# Editing a nanobody against an S24/S26 peptidase domain

The target is a peptidase S24/S26A/S26B/S26C domain-containing protein from Pseudomonadota. The site is a patch of beta strands and adjoining loops, and the binder is a 120-residue nanobody.

Target sequence: MSGGGCSELEPYALQVKGDSMSPEFWDGCIIIIDPGAQAVNGAYVVIDYDGDTIFRQFIVEGERRYLKALNEEYPVTELTGSFNVRGIVVQRAGRRRSQHKHCV

Starting nanobody: QVQLQESGGGLVQPGGSLRLSCAASGSDFSFDIMGWYRQDPGKGRELVALIDSGGNTYYAGSVKGRFTISRDNAKNTVYLEMSSLKPEDTAVYYCNAAIFHASFGSTSFWGQGTQVTVSS

The predicted pose of the binder on its target:
């Protein structure tokens, strides 16, 4: 078993940055990533695409693939070039604050 | 250079208690997250409990209400108090500590594991 890096099979924790996956995955919450799982339609993924690493919902429609933010303020992106799924979210750690529909 | 040293494992009867400790050495900084995972032979590691630097905790459903995680940030040490232990808690328990990075990355370190066996 090795530690660190994105090539290992062991689950690991990451901290969500920003509000693109609000309200379900608020800014600062901890998510547990399974790097060995394959992304399927609807999975929440940490993904390298177009020079960035981002957190989105992976959507499959026929032969086409999309990245969707749960925050509707963000655009849907079609995956048309090379991408690398680092892993899928299997758990969210920590409690929501006092309200589950707001990022506070 | 960073080393995680687990202690406190052992053989215990069902219903018993154990306290695991994990001390991190070789680092001058606090970790953003510390926690415990466990692994049965032939299976992947599963998360048991996490605690962040501010004391916020998460527990797997199978251990909630029976296990308590805590940390001492000044000592870079994480603890797992296990009570009401069941045979299904038998596993190697691994300590993990990590530092979060801005681009959805982390640097994490693992201990060598400590065996917990719950058997009558």
């Amino acid at each position: 078993m090795s530690g660190g890096g994105c090539s290992e099979l062991e689950p690991y924790a990451l901290q969500v940055k920003g509000d693109s996956m609000s309200p379900e995955f608020w800014d600062g919450c901890i998510i547990i990533i399974d790097p060995g799982a394959q992304a399927v339609n609807g999975a929440y993924v940490v993904i390298d695409y177009d020079g960035d690493t981002i957190f989105r919902q992976f959507i499959v429609e026929g032969e086409r693939r999309y990245l969707k933010a749960l925050n509707e303020e963000y655009p849907v992106t079609e995956l048309t070039g090379s991408f690398n799924v680092r892993g899928i979210v299997v758990q969210r750690a920590g409690r929501r604050r006092s309200q589950h529909k707001h990022c506070v | 250079q960073v080393q995680l040293q687990e202690s406190g494992g052992g053989l215990v009867q069902p219903g018993g208690s154990l306290r695991l400790s994990c001390a991190a050495s070789g680092s001058d900084f606090s970790f953003d997250i510390m926690g415990w995972y466990r692994q049965d032979p032939g299976k992947g590691r599963e998360l048991v409990a996490l605690i962040d630097s501010g004391g916020n905790t998460y527990y797997a459903g199978s251990v909630k209400g029976r296990f308590t995680i805590s940390r001492d940030n000044a000592k870079n040490t994480v603890y797992l108090e296990m009570s009401s232990l069941k045979p299904e808690d038998t596993a190697v328990y691994y300590c993990n500590a990590a530092i979060f990075h801005a681009s959805f990355g982390s640097t994490s370190f693992w201990g060598q594991g400590t065996q917990v066996t719950v058997s009558s």

Numbering runs sequentially along each chain, not by an antibody scheme. All structures and binding effects here are computed, not measured.

At the start, the binder's CDR3 places F100 against target A13, L14, Q15 and I30, and F104 against target L14, V16, V46, T53 and F55. Binder Y58, in CDR2, meets target Q91 and A93. From the framework, Y37, R45 and L47 contact target P11, E10 and I32, respectively. Each step edits the baseline, meaning the best design so far.

## Step 1: N56Y

The edit is N56Y, in CDR2. Predicted outcome: a gain of affinity. The asparagine has no steady contact, while the tyrosine just reaches target R95. A longer, aromatic side chain may suit an arginine neighbor, though so light a touch is a thin explanation. Y56 joins the baseline.

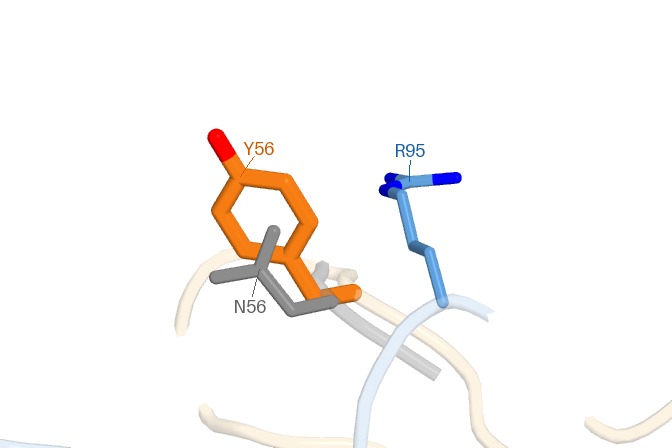
N56Y beside target R95, with the old side chain in gray, the new one in orange and target residues in blue. In every panel, a dashed line is a polar contact in that particular model; the text follows the consensus of the predictions, so the two can differ.

## Step 2: I33N, Y56W, F104E

Compared with the baseline, I33N, Y56W and F104E are predicted to reduce affinity sharply, and no reliable pose emerges. Binder I33, in CDR1, has no steady contact to lose, and Y56 only a faint one. F104, however, lies against target L14, V46, T53, I54 and F55. Putting a carboxylate into that greasy patch is the likeliest problem, although it isn't tested alone. The edits are dropped.

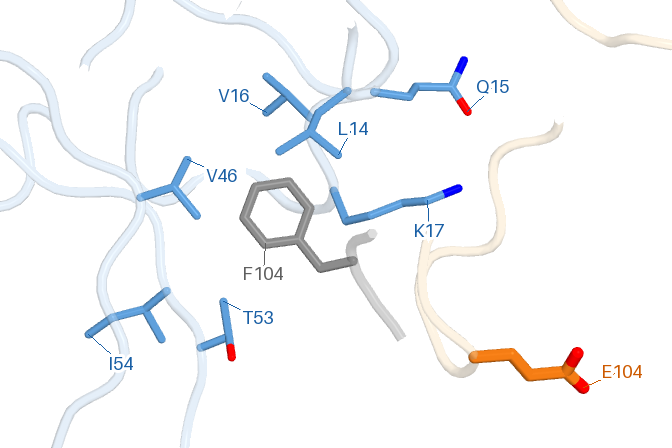
F104E laid onto the earlier pose, with target L14, V46, T53, I54 and nearby residues.

## Step 3: S106R

With S106R introduced in CDR3, predicted affinity holds about steady. The serine hydrogen-bonds to the backbone of target A13, whereas the arginine lays its long side chain against target Y12 and L14. The pose shifts too, rearranging the framework contacts around target E10 and P11. These gains and losses appear to cancel, and the baseline keeps S106.

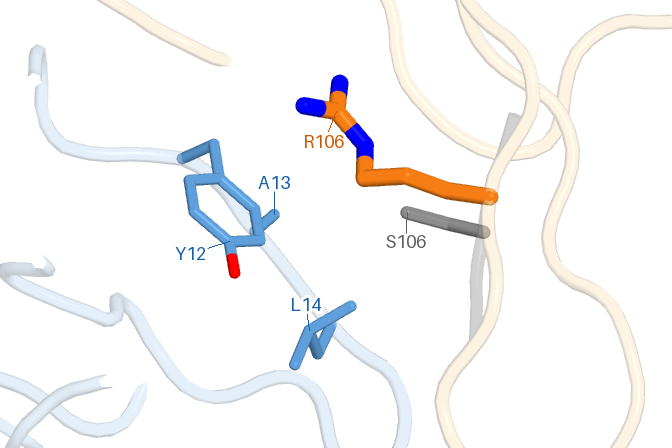
S106R with target Y12, A13 and L14.

## Step 4: F100K

The computed outcome for F100K is a large loss, with no dependable placement of the binder. The CDR3 phenylalanine covers target A13, L14, Q15 and I30. Lysine presumably cannot replace that flat, nonpolar face, and it brings a charge that is costly to bury. Since this edit comes alone, it is direct evidence that the position matters. F100 stays.

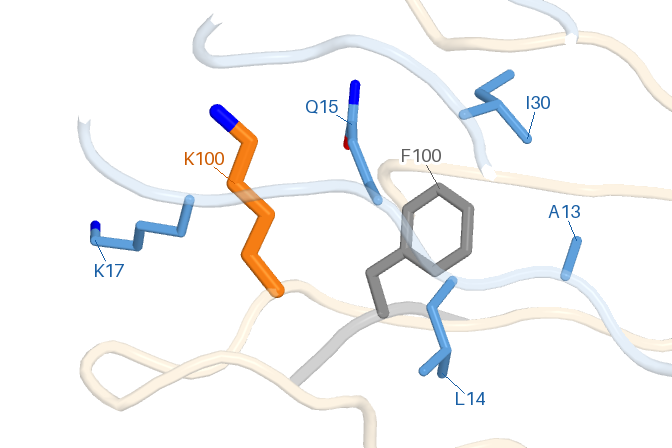
F100K with target A13, L14, Q15, K17 and I30.

## Step 5: G54R, T57I

The edits are G54R and T57I, both in CDR2. Predicted outcome: a gain of affinity. Neither old residue has a steady contact. Now R54 hydrogen-bonds to the backbone of target G28, and I57 forms a main-chain hydrogen bond with target G94. That bond doesn't use the isoleucine side chain, so any help from it is probably indirect.

The pose shifts as well. Binder I33 meets target A13, and Y37 trades packing on target P11 for a hydrogen bond to its backbone and contact with E10. Binder R45 loses P11 and its salt bridge to E10, while Y56 now rests on target W26, G94 and R95. The credit can't be divided, and both edits carry forward.

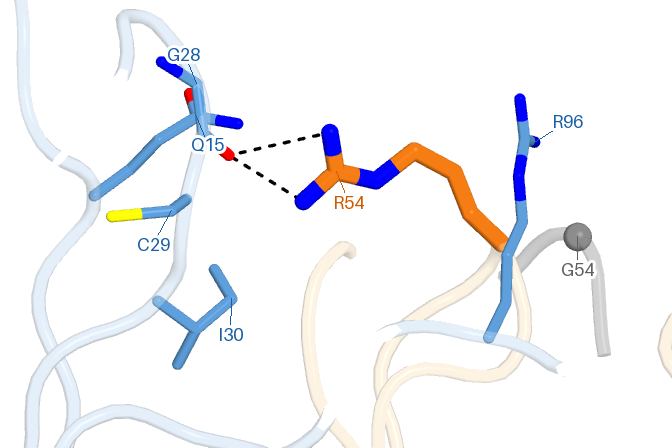
G54R with target Q15, G28, C29, I30 and R96.

## Step 6: I57V, Y58K

I57V with Y58K is predicted to weaken binding severely, leaving the pose uncertain. Valine could in principle keep the main-chain bond to target G94. The bigger chemical change is at binder position 58, where a ring lying on target I32 and Q91 gives way to a flexible cation. That makes Y58K the stronger suspect, but neither edit is kept.

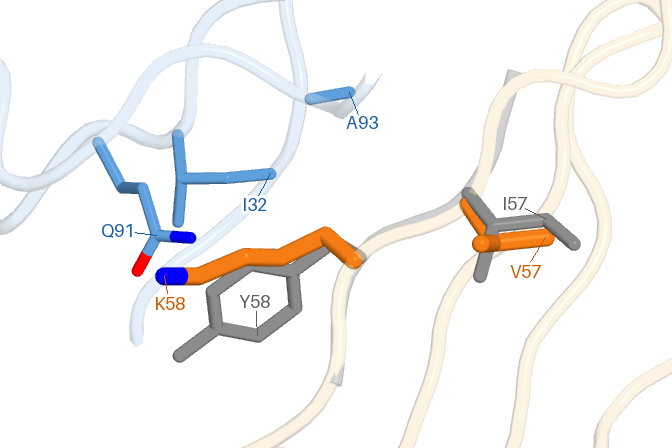
Y58K and I57V laid onto the earlier pose, with target I32, Q91 and A93.

## Step 7: G55R, Y56F, Y58K

With G55R, Y56F and Y58K in place, modelled affinity falls steeply, and there is no trustworthy pose. Binder G55 only brushes target R96, so an arginine there could meet a like charge. Y56F keeps the ring that lies on target W26, G94 and R95 but removes its hydroxyl. Y58K again takes a ring away from target I32, adding to the suspicion without isolating it. The baseline stands.

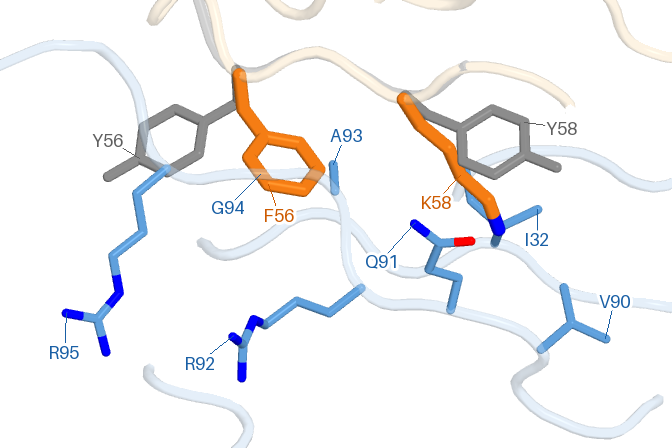
Y56F and Y58K laid onto the earlier pose, with target I32 and V90 through R95.

## Step 8: S103T

Against the baseline, the predicted outcome for S103T is a loss. This CDR3 serine grazes target T53 and R86, and the threonine has no steady contact. Such faint contacts hardly explain the result. Threonine's branching may disturb the loop next to binder F104, but that is a guess. S103 is retained.

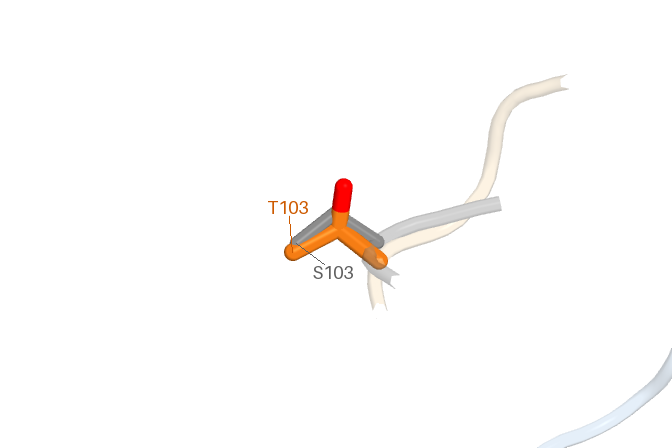
S103T, with no target residue close enough to be drawn.

## Step 9: R54F, Y56K

The edits are R54F and Y56K. Predicted outcome: a loss of affinity. Phenylalanine cannot supply the side-chain hydrogen bond to target G28, and lysine loses the tyrosine's packing on target W26, G94 and R95. Neither makes a steady replacement contact. The pose shifts, restoring binder R45's salt bridge to target E10 but pulling binder D52 off target I30. The framework gain apparently can't pay for a looser CDR2, and both edits are discarded.

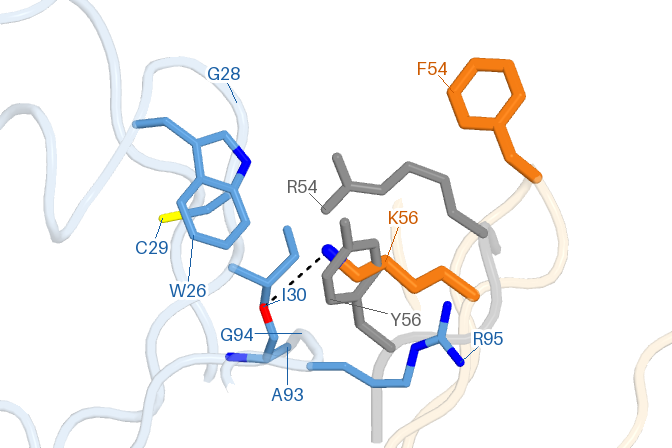
Y56K and R54F with target W26, G28, G94, R95 and their neighbors.

## Step 10: L50M, I57W, Y58L

Together, L50M, I57W and Y58L are expected to reduce affinity. In CDR2, M50 keeps the leucine's contact with target A13 and adds I32, while L58 still covers target I32 and Q91 and adds A93. But W57 lacks the main-chain bond to target G94 and only skims that loop, and binder Y56 comes away from target W26 and G94. New contacts from binder Y59 and W110 don't seem to compensate. The damage plausibly centers on the G94 loop, and the baseline is unchanged.

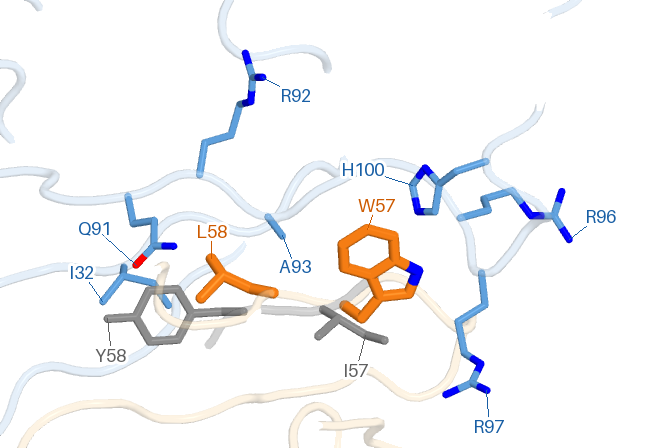
Y58L and I57W with target I32, Q91, A93, R96 and nearby residues.

## Step 11: Y58D

With Y58D alone, predicted affinity drops heavily, and the binder can't be placed with confidence. Aspartate is short and charged, a poor substitute for a ring lying on target I32 and Q91. Leucine retains those contacts in step 10, so the underlying need is probably nonpolar bulk with enough reach. Y58 stays.

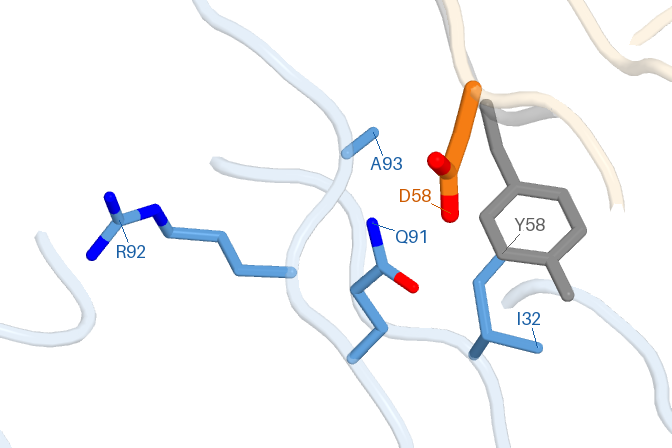
Y58D laid onto the earlier pose, with target I32, Q91, R92 and A93.

## Step 12: Y58V, F100W

The modelled result for Y58V with F100W is a large loss, with the pose unresolved. Both edits keep hydrophobic character but change size. Valine may be too short to span target I32 and Q91, and tryptophan may be too wide for the spot between target A13, L14, Q15 and I30. Either could be responsible, and neither goes forward.

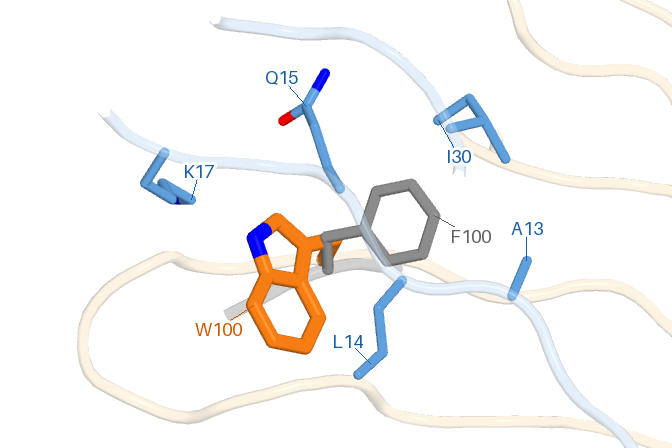
F100W laid onto the earlier pose, with target A13, L14, Q15, K17 and I30.

## Step 13: R54A, Y56N, H101G

The edits are R54A, Y56N and H101G. Predicted outcome: a large loss of affinity. Alanine gives up the hydrogen bond to target G28. Asparagine loses target W26 and only brushes G94, R95 and R96. In CDR3, glycine drops the histidine's faint contact with target K17 and may loosen the loop beside binder F100. As in step 9, stripping both CDR2 side chains looks costly, though H101G could contribute. All three are set aside.

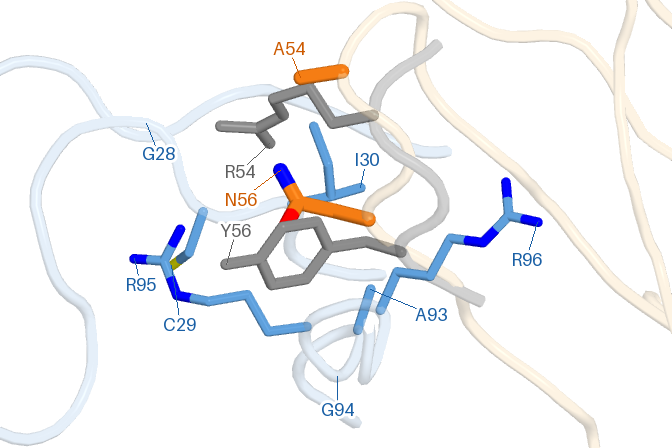
Y56N and R54A with target G28, I30, G94, R95 and their neighbors.

## Step 14: R54Y, Y56E, F104V

Relative to the baseline, R54Y, Y56E and F104V are predicted to cut affinity drastically, with no convincing pose. They replace the arginine bonded to target G28, the ring beside target W26, and the ring in the patch around target V46 and F55. Valine is nonpolar but may be too short to fill that patch. With three contacts disturbed at once, blame can't be assigned, and the baseline holds.

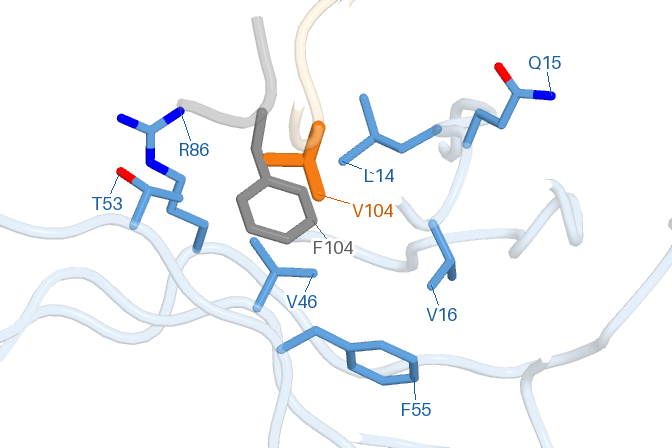
F104V with target L14, V46, T53, F55 and surrounding residues.

## Step 15: S103K, F104L, S106R

With S103K, F104L and S106R introduced in CDR3, predicted affinity rises. K103 only grazes target D52 and T53. L104 keeps target V46, T53, I54 and F55 but releases L14. Binder S106 has no steady contact in this baseline, whereas R106 lies on target Y12 and L14, hydrogen-bonds to the A13 backbone and forms a salt bridge with E8. Binder I33 loses its contact with target A13.

S106R is neutral in step 3, so context seems to matter. Here it has no serine hydrogen bond to displace, and the smaller leucine may leave it more room at target L14. No edit is isolated, and all three enter the baseline.

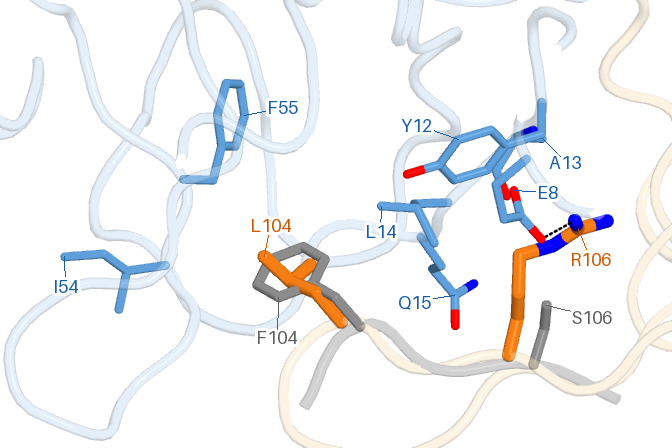
F104L and S106R with target E8, Y12, A13, L14, I54, F55 and nearby Q15.

## Step 16: S53T, G105S, S108Q

The computed outcome for S53T, G105S and S108Q is a gain. Binder positions 53 (CDR2) and 108 (CDR3) have no steady contact before or after, and position 105 just brushes target L14 either way. Elsewhere, binder I33 and L50 gain packing on target A13, while R106 loses its hydrogen bond there. The edited residues' own contacts don't explain the gain, which might come from subtle changes in loop shape. All three are kept.

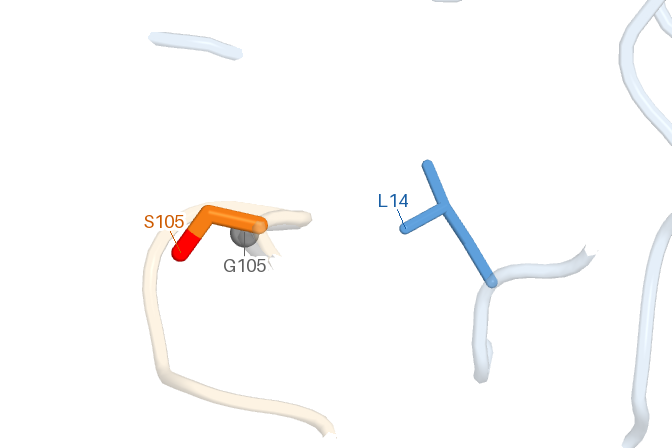
G105S beside target L14.

## What this target wants

The step 16 design is the best overall, with a confidently modelled interface and predicted binding far better than at the start.

Final sequence: QVQLQESGGGLVQPGGSLRLSCAASGSDFSFDIMGWYRQDPGKGRELVALIDTRGYIYYAGSVKGRFTISRDNAKNTVYLEMSSLKPEDTAVYYCNAAIFHAKLSRTQFWGQGTQVTVSS

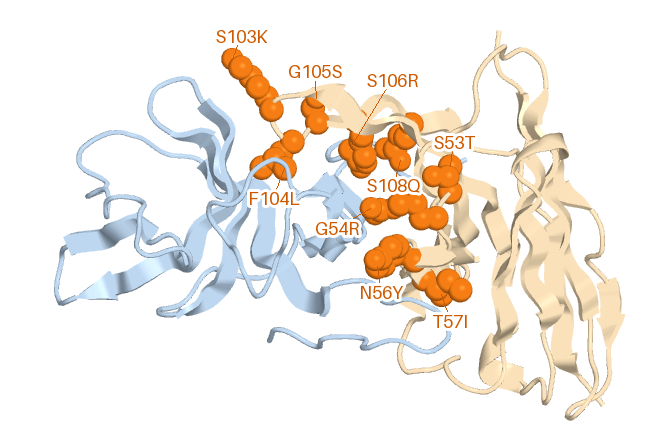
The final complex, with the target in pale blue, the binder in pale orange and side chains that differ from the start as orange spheres.

The predictions favor three hydrophobic anchors on the target's strands. Binder position 100 wants phenylalanine against target A13, L14, Q15 and I30. Position 58 does best with tyrosine over target I32 and Q91. Position 104 accepts phenylalanine or leucine against target V46, T53, I54 and F55.

Around those anchors, the favored CDR2 has R54 bonding to the backbone of target G28, Y56 lying between target W26 and R95, and I57 pairing its main chain with target G94. In the final CDR3, R106 supplies both packing on target Y12 and L14 and a charge for E8. Binder I33, Y37, L47 and L50 support the target stretch from E10 to A13.

The clearest thing to avoid is charge at the anchors, since F100K and Y58D each bring a large predicted loss alone. The models also disfavor threonine at binder position 103. On weaker evidence from combined edits, they argue against glutamate at 104, valine at 58 or 104, tryptophan at 57 or 100, and replacing R54 and Y56 together.